A surface that mixes greasy side chains with charges of both signs poses an awkward problem: a binder has to cover the hydrophobic parts without stranding a charge away from water or a partner. This site on a YdaU family protein from Bartonella was such a surface, and the binder was an antibody Fv. All structures and binding outcomes here came from computational prediction, not measurement.

Target: MSNGMPWVRFYLYDWISGTNGMTLEQRGAYMTLLVLMYEKKAPLKTDFETLARACNCSQKKFAAIVEYLIKNDKLIQKDDGLWNTRVEKELKEAAFTQEQEGNYDE

Starting antibody: VH: QVQLLESGAELARPGASVKLSCKASGYSSTSLGMQWVRQRPGQGLEWIGAIDFYYGKGRYSQKFKGKATLTADTSSSTASMQLSSLASEDSAVYYCARGAFTPYYWGQGTSVTVSS VL: DIQMTQSPSSLSASLGGKVTITCKANQDIKNQLAWYQHKPGKGPRLLIYYTSILRSGISSRFSGSGSGRDYSFSISNLEPEDAATYYCLQGRGYPRTFGGGTKLEIK

Modelled complex:
């Protein structure tokens, strides 16, 4: 049974404000990591080989970008993995809205 | 610039408890947790545990479960470690450290001396 | 638990020389290894993380390499200030674990 959709809400001004000052590579990796967290609905294990491949960059560059993102409060650590508080909030809100509207299994 | 300010030296008797604190300044963030490390005289570095500021969840090495209790106060950017049932083996320098996936910033160390 | 075997336990070397320290893990740690310098009376200082990434502001005389279970750390063109104890730390699993340390003396 599918519990999700292939899309999530995206708040345009939160993105613009939150990524101000990031390089193209930092923004690209950040977005990719957020998408993976939404898809998995769980923190990403710190397997830099796999995650760097997903971001199409070297492990060295990926490690530096993750360091930047955590130092600037864009990522947190949860359960020995990479996580994001906005993703957590959106997943909780999506689950709540689904319950309020009734889960119709047609 | 991140700075970690540890509490002052402690002198305690066997069986007592002490509470060490570590305050982060110059870089306010809930995404960085706090790790604790000790060094006994003549020994290497030992990892004690870690706590995150966002969830308040601690992790411990097996050796320090029941010995150390980690807490965090996000509003003051302060992490604390309580050491209970102190023994002479607990005499050491205790460090706090902060970092994303490895300890990056370190405190100056807090000396704990346990003697009768 | 992941165990780190660091060698040698001590070294003595001349100014301008080069030294190499190794750490071996008892399982694959996926390059999640850091190297620290520790001097008496000070907190440890991070030099290298994720096997080979130099911390901002650290001299390029320090280098790291390795993969899987086997990792190396080198200091080239030794200076008097390099006298210290050096530790590896694995970040792959909990609990985190240090190597036993290597005391470097400069003669």
């Amino acid at each position: 049974m599918s519990n999700g959709m292939p899309w999530v809400r995206f708040y345009l001004y939160d993105w613009i404000s939150g990524t101000n000052g990031m390089t193209l590579e930092q923004r690209g990796a950040y977005m990719t990591l957020l998408v993976l967290m939404y898809e998995k609905k769980a923190p990403l294990k710190t397997d830099f080989e796999t995650l760097a491949r997903a971001c199409n960059c070297s492990q060295k560059k990926f490690a530096a970008i993750v360091e930047y993102l955590i130092k600037n409060d864009k990522l947190i650590q949860k359960d020995d993995g990479l996580w994001n508080t906005r993703v957590e909030k959106e997943l909780k809100e999506a689950a709540f809205t689904q319950e309020q509207e009734g889960n119709y299994d047609e | 610039q991140v700075q970690l300010l540890e509490s002052g030296a402690e002198l305690a008797r066997p069986g007592a408890s002490v509470k060490l604190s570590c305050k982060a300044s110059g870089y306010s963030s809930t995404s960085l947790g706090m790790q604790w490390v000790r060094q006994r005289p003549g020994q290497g570095l030992e990892w004690i545990g870690a706590i995150d500021f966002y969830y308040g969840k601690g992790r411990y090495s097996q050796k320090f479960k029941g010995k150390a209790t980690l807490t965090a106060d996000t509003s003051s950017s302060t992490a604390s470690m309580q050491l209970s049932s102190l023994a002479s083996e607990d005499s050491a320098v205790y460090y706090c450290a902060r970092g994303a996936f490895t300890p990056y910033y370190w405190g100056q160390g807090t000396s704990v001396t346990v003697s009768s | 638990d992941i165990q780190m075997t660091q060698s040698p336990s001590s070294l003595s070397a001349s100014l301008g020389g080069k030294v190499t320290i190794t750490c071996k893990a008892n399982q694959d740690i996926k390059n999640q290894l850091a190297w620290y310098q520790h001097k008496p009376g000070k907190g440890p200082r991070l030099l290298i993380y994720y096997t080979s990434i130099l911390r901002s502001g650290i001299s390029s005389r320090f280098s790291g390499s390795g993969s899987g279970r086997d990792y190396s750390f080198s200091i080239s063109n030794l200076e008097p200030e390099d006298a210290a104890t050096y530790y590896c730390l694995q970040g792959r699993g909990y609990p985190r674990t240090f190597g036993g340390g290597t005391k470097l003396e400069i003669k």

Antibody residues carry H: or L: for the heavy or light chain, and target residues have no prefix. Numbering is sequential along each chain. Each design was compared with its parent, the best design up to that point.

## Design 1: A light-chain charge reversal

L:N31Y with L:R96D was predicted to destabilize the complex severely. In the parent, L:N31 only grazed Q59, while L:R96 in CDR-L3 formed a salt bridge with D80. An aspartate there might repel D80, but the mutant could not be placed reliably enough to tell.

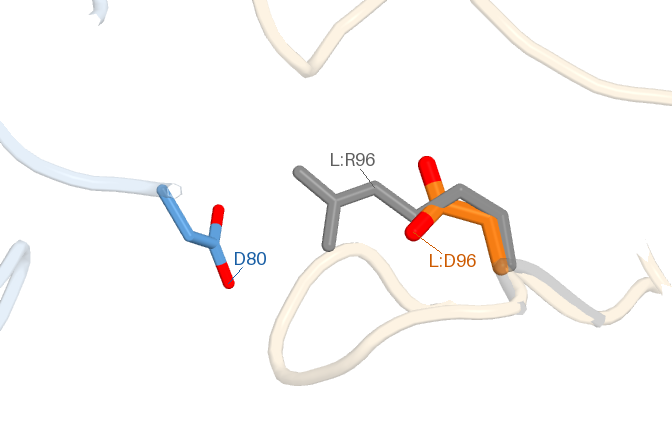
L:R96D overlaid on the parent's pose near D80, with the old side chain gray, the new one orange and target residues blue. Throughout, dashed lines are the polar contacts of just the one model drawn; the text counts only contacts that most of the models share.

## Design 2: Two tyrosines

Pairing H:Y54F with L:Y50T brought a large predicted destabilization. H:Y54 had rested on I76 and T85, while L:Y50 in CDR-L2 packed against F48 and Q59 and hydrogen-bonded to the latter. No dependable pose emerged, though threonine was plausibly too short to do both jobs.

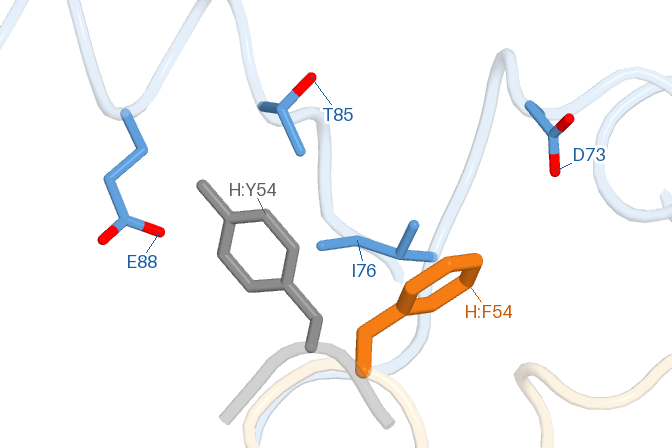
H:Y54F beside D73, I76, T85 and E88.

## Design 3: Smaller side chains

H:S31A, H:Y54S and H:F101G were predicted to destabilize the complex greatly. They removed a hydroxyl that bonded to D73, the ring against I76 and T85, and the CDR-H3 ring against F48 and V66, respectively. Any of these losses could have mattered, and the resulting geometry was uncertain.

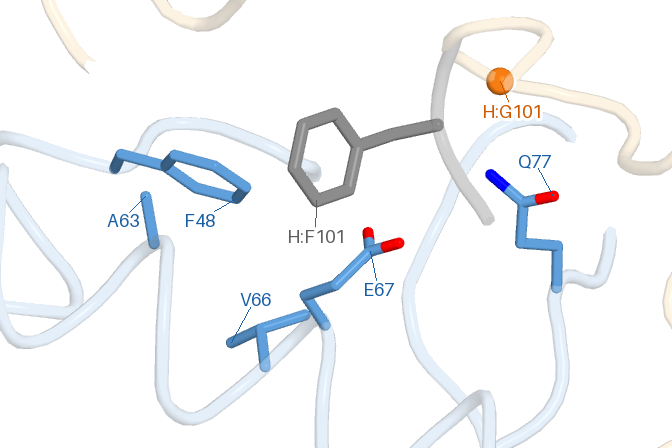
H:F101G superimposed on the parent's pose near F48, V66 and Q77.

## Design 4: Glycine and two aromatics

The combination of H:S28G, H:Y104F and L:R96Y was predicted to destabilize the complex. H:S28 had brushed D73, and H:Y104 had packed against E67. Tyrosine could not reproduce the L:R96 salt bridge, but without a trustworthy pose the cause stayed open.

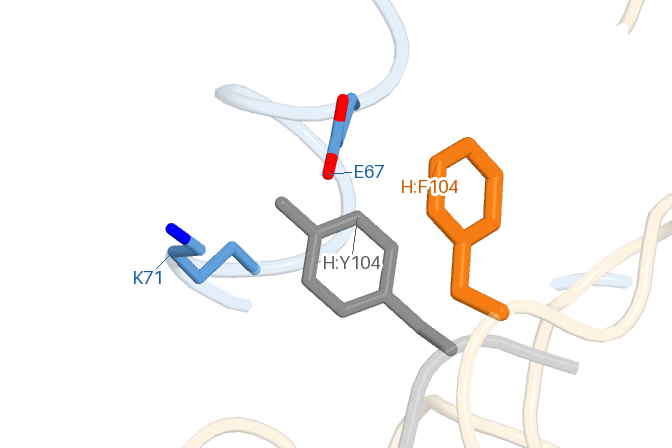
H:Y104F next to E67 and K71.

## Design 5: Two tryptophans

A steep predicted loss of complex stability followed H:Y55W and H:F101W. H:Y55 in CDR-H2 had lain against I76, K78 and E88, hydrogen-bonding to E88. Tryptophan lacks that hydroxyl and may have been too bulky at either position, although its contacts were unresolved.

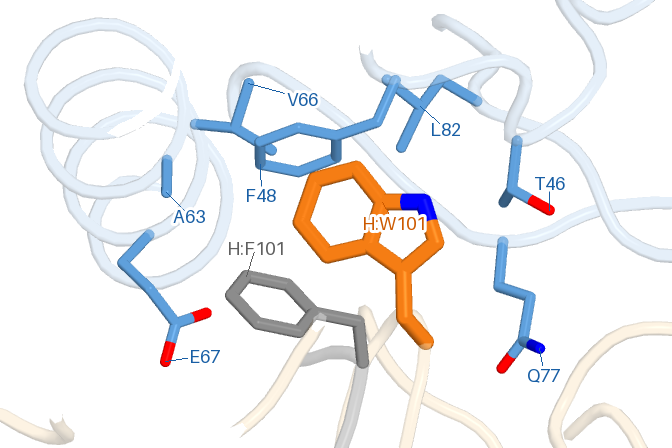
H:F101W among target residues including F48, V66 and L82.

## Design 6: Across three loops

H:Y55P, H:G99A, H:Y104F and L:Y50M together were predicted to destabilize the complex sharply. H:G99 had only skimmed Q77, whereas H:Y55 and L:Y50 each supplied packing and a hydrogen bond. Losing those two tyrosines was a plausible cause, with no reliable pose to confirm it.

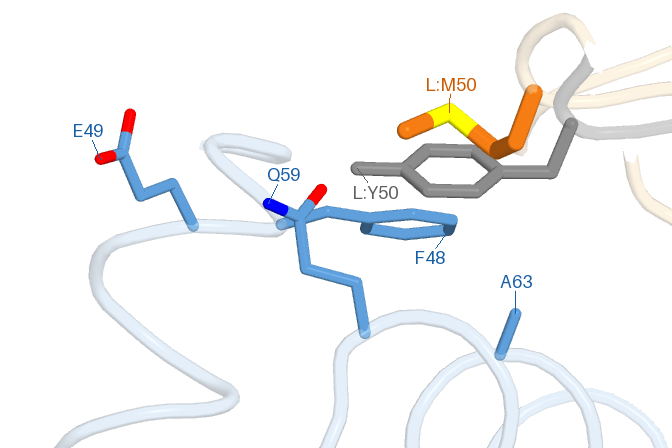
L:Y50M near F48, E49, Q59 and A63.

## Design 7: Positive charges in CDR-H1

With H:S29K, H:S31R and H:F101W, the predicted complex was much less stable. Both serines had hydrogen-bonded to D73. Basic residues might seem natural partners for an aspartate, but long side chains may not fit where short hydroxyls did. The tryptophan and an uncertain pose clouded that reading.

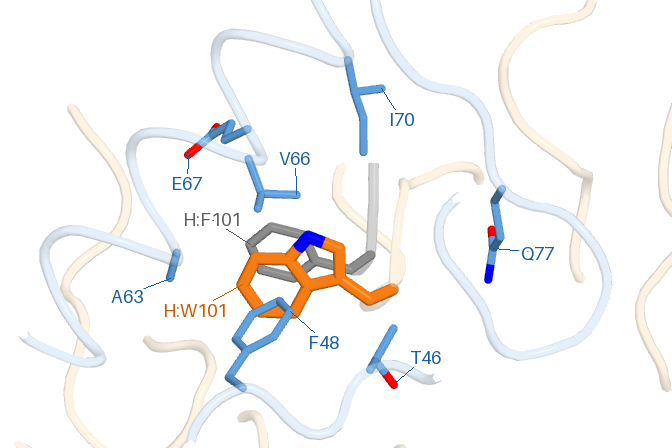
H:F101W with nearby F48, V66, I70 and Q77.

## Design 8: Isoleucine and tyrosine

H:T30I plus H:F101Y was predicted to be strongly destabilizing. H:T30 had made only glancing contact with D73. Tyrosine added a hydroxyl to the ring facing F48 and V66, perhaps a poor match for those nonpolar neighbours, but its placement was unclear.

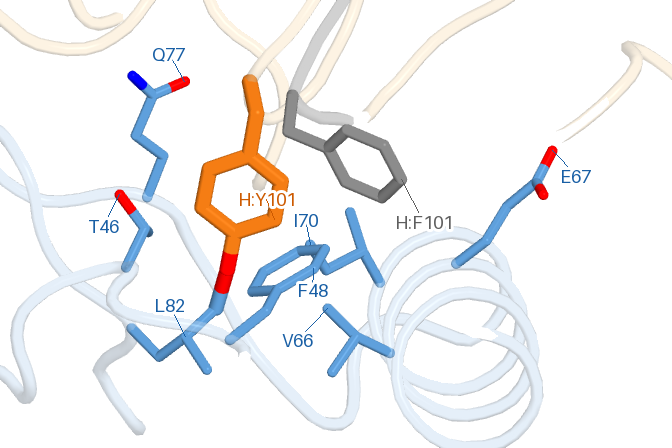
H:F101Y amid F48, V66, I70 and L82.

## Design 9: Arginine and histidine

Introducing H:F101R and L:Y49H greatly destabilized the modelled complex. The framework residue L:Y49 had no persistent target contact, so suspicion fell on putting a charge in place of the hydrophobic H:F101. No convincing pose was available to check this.

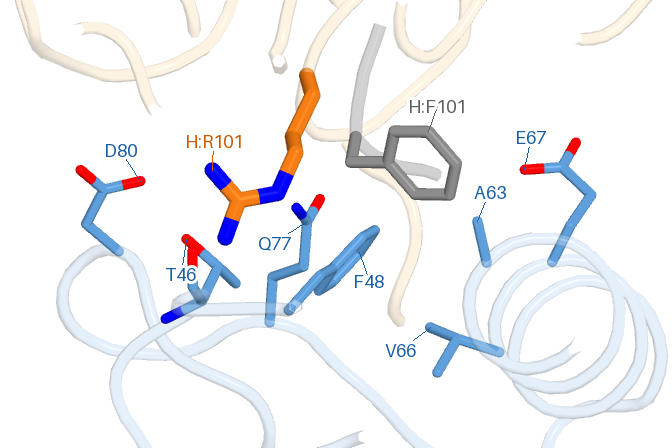
H:F101R laid over the parent's pose near F48, V66, E67 and D80.

## Design 10: Aliphatic residues in CDR-H3

H:G99L and H:F101V were predicted to destabilize the complex by a wide margin. Leucine added bulk near Q77, while valine kept H:101 hydrophobic but shortened its reach toward F48 and V66. Shape may therefore have mattered, though the new contacts could not be established.

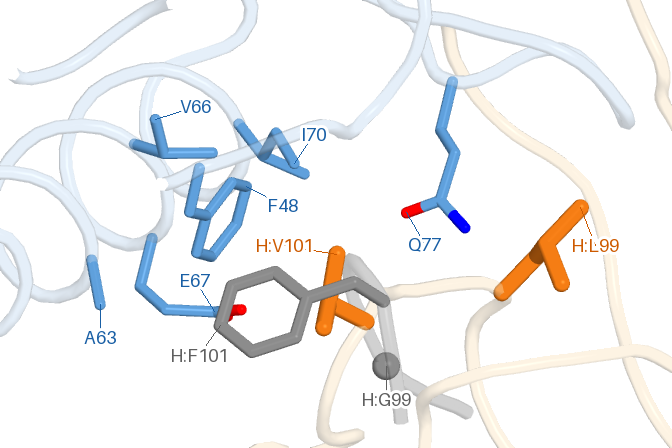
H:F101V and H:G99L near F48, V66, I70 and Q77.

## Design 11: Proline and phenylalanine

H:Y104P with L:Q32F was predicted to stabilize the complex, and this design replaced the starting antibody as parent. In CDR-L1, L:Q32 had hardly reached T46, whereas phenylalanine packed against both T46 and F48, plausibly covering more nonpolar surface. Proline kept only a trace of the tyrosine's contact with E67.

Elsewhere, H:Y27 gained a hydrogen bond to N72, H:S31 packed against D73, and H:L32 met K71. The L:R96 salt bridge to D80 disappeared, suggesting that it was dispensable here.

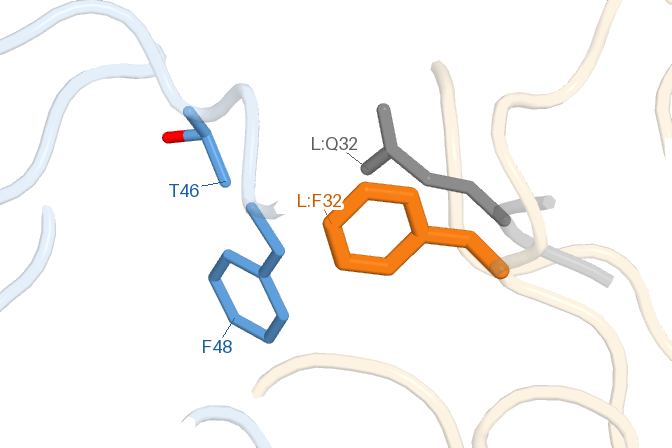
L:Q32F alongside T46 and F48.

## Design 12: Exchanging polarity

H:S31L and H:F101N heavily destabilized the predicted complex. In the new parent, H:S31 hydrogen-bonded to D73 and the L75 backbone, while H:F101 lay against T46, F48 and Q77. Leucine lacks the hydroxyl and asparagine the broad nonpolar face, so both were suspects, but the pose was indeterminate.

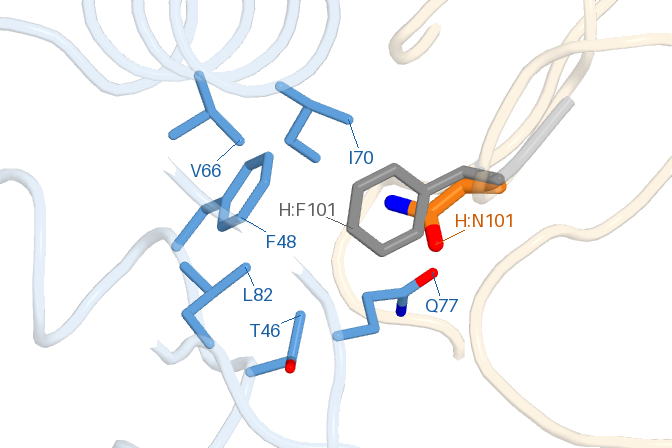
H:F101N mapped onto the parent's pose near T46, F48 and Q77.

## Design 13: Phenylalanine and arginine

H:S29F combined with H:F101R was predicted to destabilize the complex severely. H:S29 had bonded to D73 and the K71 backbone, which a phenyl ring could not mimic. Arginine again brought charge to a hydrophobic position. With no settled pose, neither explanation could be confirmed.

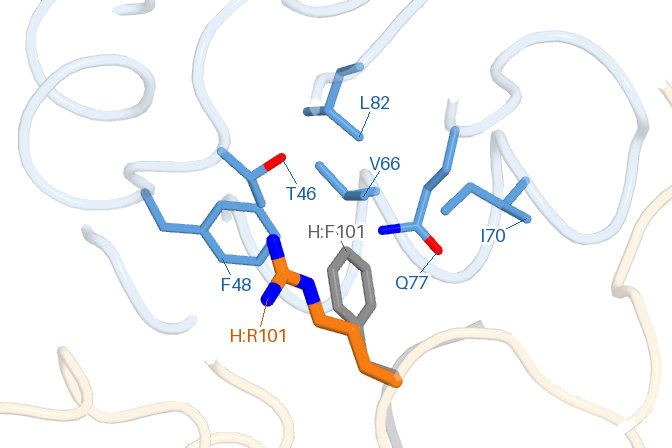
H:F101R overlaid on the parent's pose beside F48, V66, I70 and L82.

## Design 14: Trimming tyrosines

For H:Y55F and L:Y50G, the prediction was a major destabilization. The first removed the hydroxyl available to E88, and the second removed a whole side chain from F48, Q59 and A63. The pose was unreliable, and the two effects could not be separated.

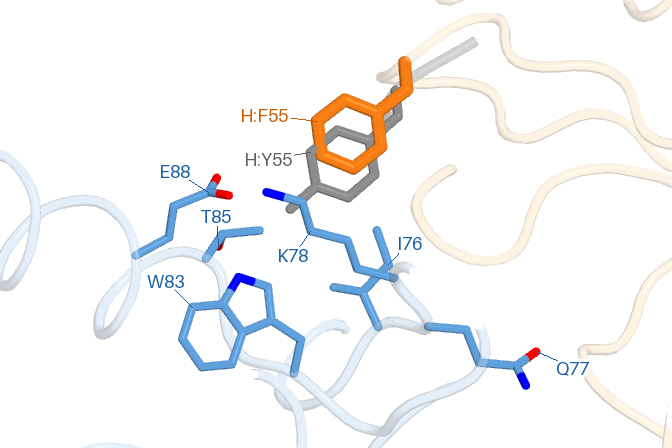
H:Y55F placed on the parent's pose near I76, K78 and E88.

## Design 15: Around the rim

H:G33P, H:P103I and L:R55E were predicted to stabilize the complex, and all were carried forward. None of the old residues had touched the target consistently, nor did the two new heavy-chain residues. L:E55 in CDR-L2, however, formed a salt bridge with K71.

Charge complementarity was the simplest explanation, although adding one proline and removing another could also have reshaped the loops. H:F101 gained packing against I70 and L82, and H:P104 against K71. Meanwhile, H:Y27 let go of K71 and N72, and H:S31 of I70.

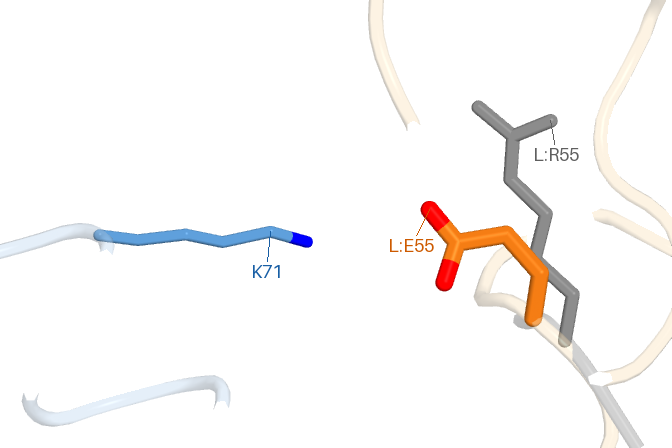
L:R55E beside K71.

## Design 16: Valines, lysine and serine

Together, H:S28V, H:T30K, H:Y54V and L:G91S stabilized the predicted complex, giving a new parent. Their own contacts did little to explain why. H:V28 lost a faint contact with D73, H:K30 kept a backbone hydrogen bond to it, H:V54 held I76 but lost T85, and L:91 still had no lasting contact.

The benefit may have been indirect. H:T102 gained a hydrogen bond to E67 and H:S29 packed against K71, although H:S31 lost its packing with D73 and H:Y105 with K71.

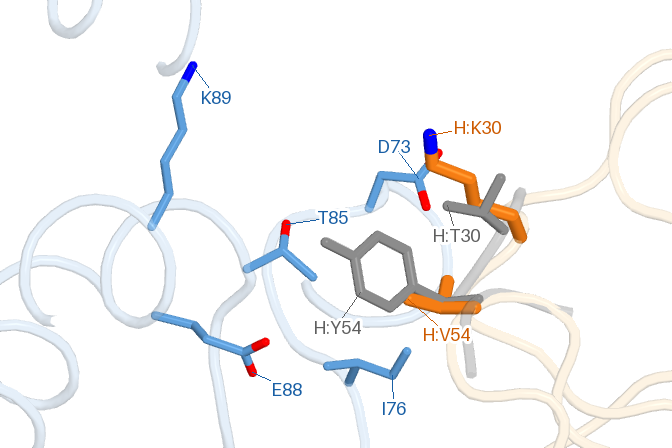
H:Y54V and H:T30K near D73, I76, T85 and E88.

## Design 17: Adding acids

H:Y27F, H:S29E, H:Y55D and L:R92E were predicted to destabilize the complex greatly. H:F27 lost the tyrosine's hydrogen bond to D73. H:E29 packed against K71 and D73 without the serine's hydrogen bonds, and H:K30 and H:S31 also lost theirs to D73.

H:D55 gave up I76, K78 and E88 and sat near D79, where like charges probably repelled. L:E92 lost the arginine's bond to the T46 backbone. New packing by H:A100, L:F32 and L:Y94 evidently did not compensate.

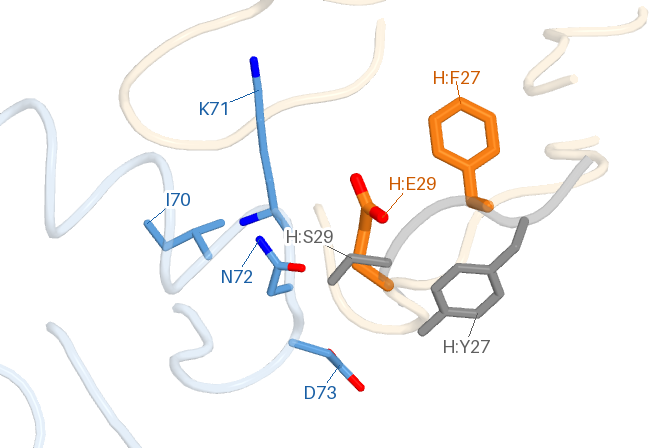
H:S29E and H:Y27F near I70, K71, N72 and D73.

## What the target wanted

Design 16 was the best overall, with a complex predicted to be far more stable than the starting one and a confidently modelled interface. It carried all the mutations from designs 11, 15 and 16.

Final antibody: VH: QVQLLESGAELARPGASVKLSCKASGYVSKSLPMQWVRQRPGQGLEWIGAIDFVYGKGRYSQKFKGKATLTADTSSSTASMQLSSLASEDSAVYYCARGAFTIPYWGQGTSVTVSS VL: DIQMTQSPSSLSASLGGKVTITCKANQDIKNFLAWYQHKPGKGPRLLIYYTSILESGISSRFSGSGSGRDYSFSISNLEPEDAATYYCLQSRGYPRTFGGGTKLEIK

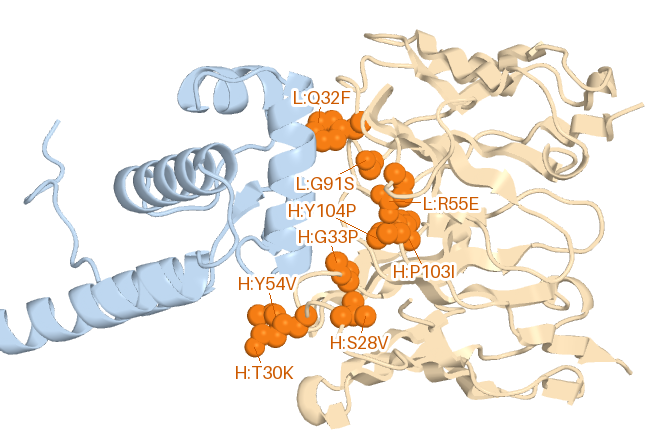
The final complex, with the target pale blue, the antibody pale orange and side chains that differ from the start as orange spheres.

Because mutations always came in groups, preferences at single positions remained inferences. The predictions favored phenylalanine at H:101, packed against T46, V66, I70, Q77 and L82, with L:F32 covering F48 nearby. They also favored tyrosines at L:50 and H:55, combining ring packing with hydrogen bonds to Q59 and E88, respectively. At H:54, a smaller hydrophobic residue sufficed against I76.

Among the target's charges, D73 appeared to prefer neutral hydrogen-bond partners: H:Y27, the small serines H:S29 and H:S31, and the loop backbone. K71 suited an acid at L:55, and E67 a hydroxyl at H:102.

The predictions argued against resizing H:F101 or making it polar, replacing the two serines or either of L:Y50 and H:Y55, and placing acids beside D73, D79 or D80.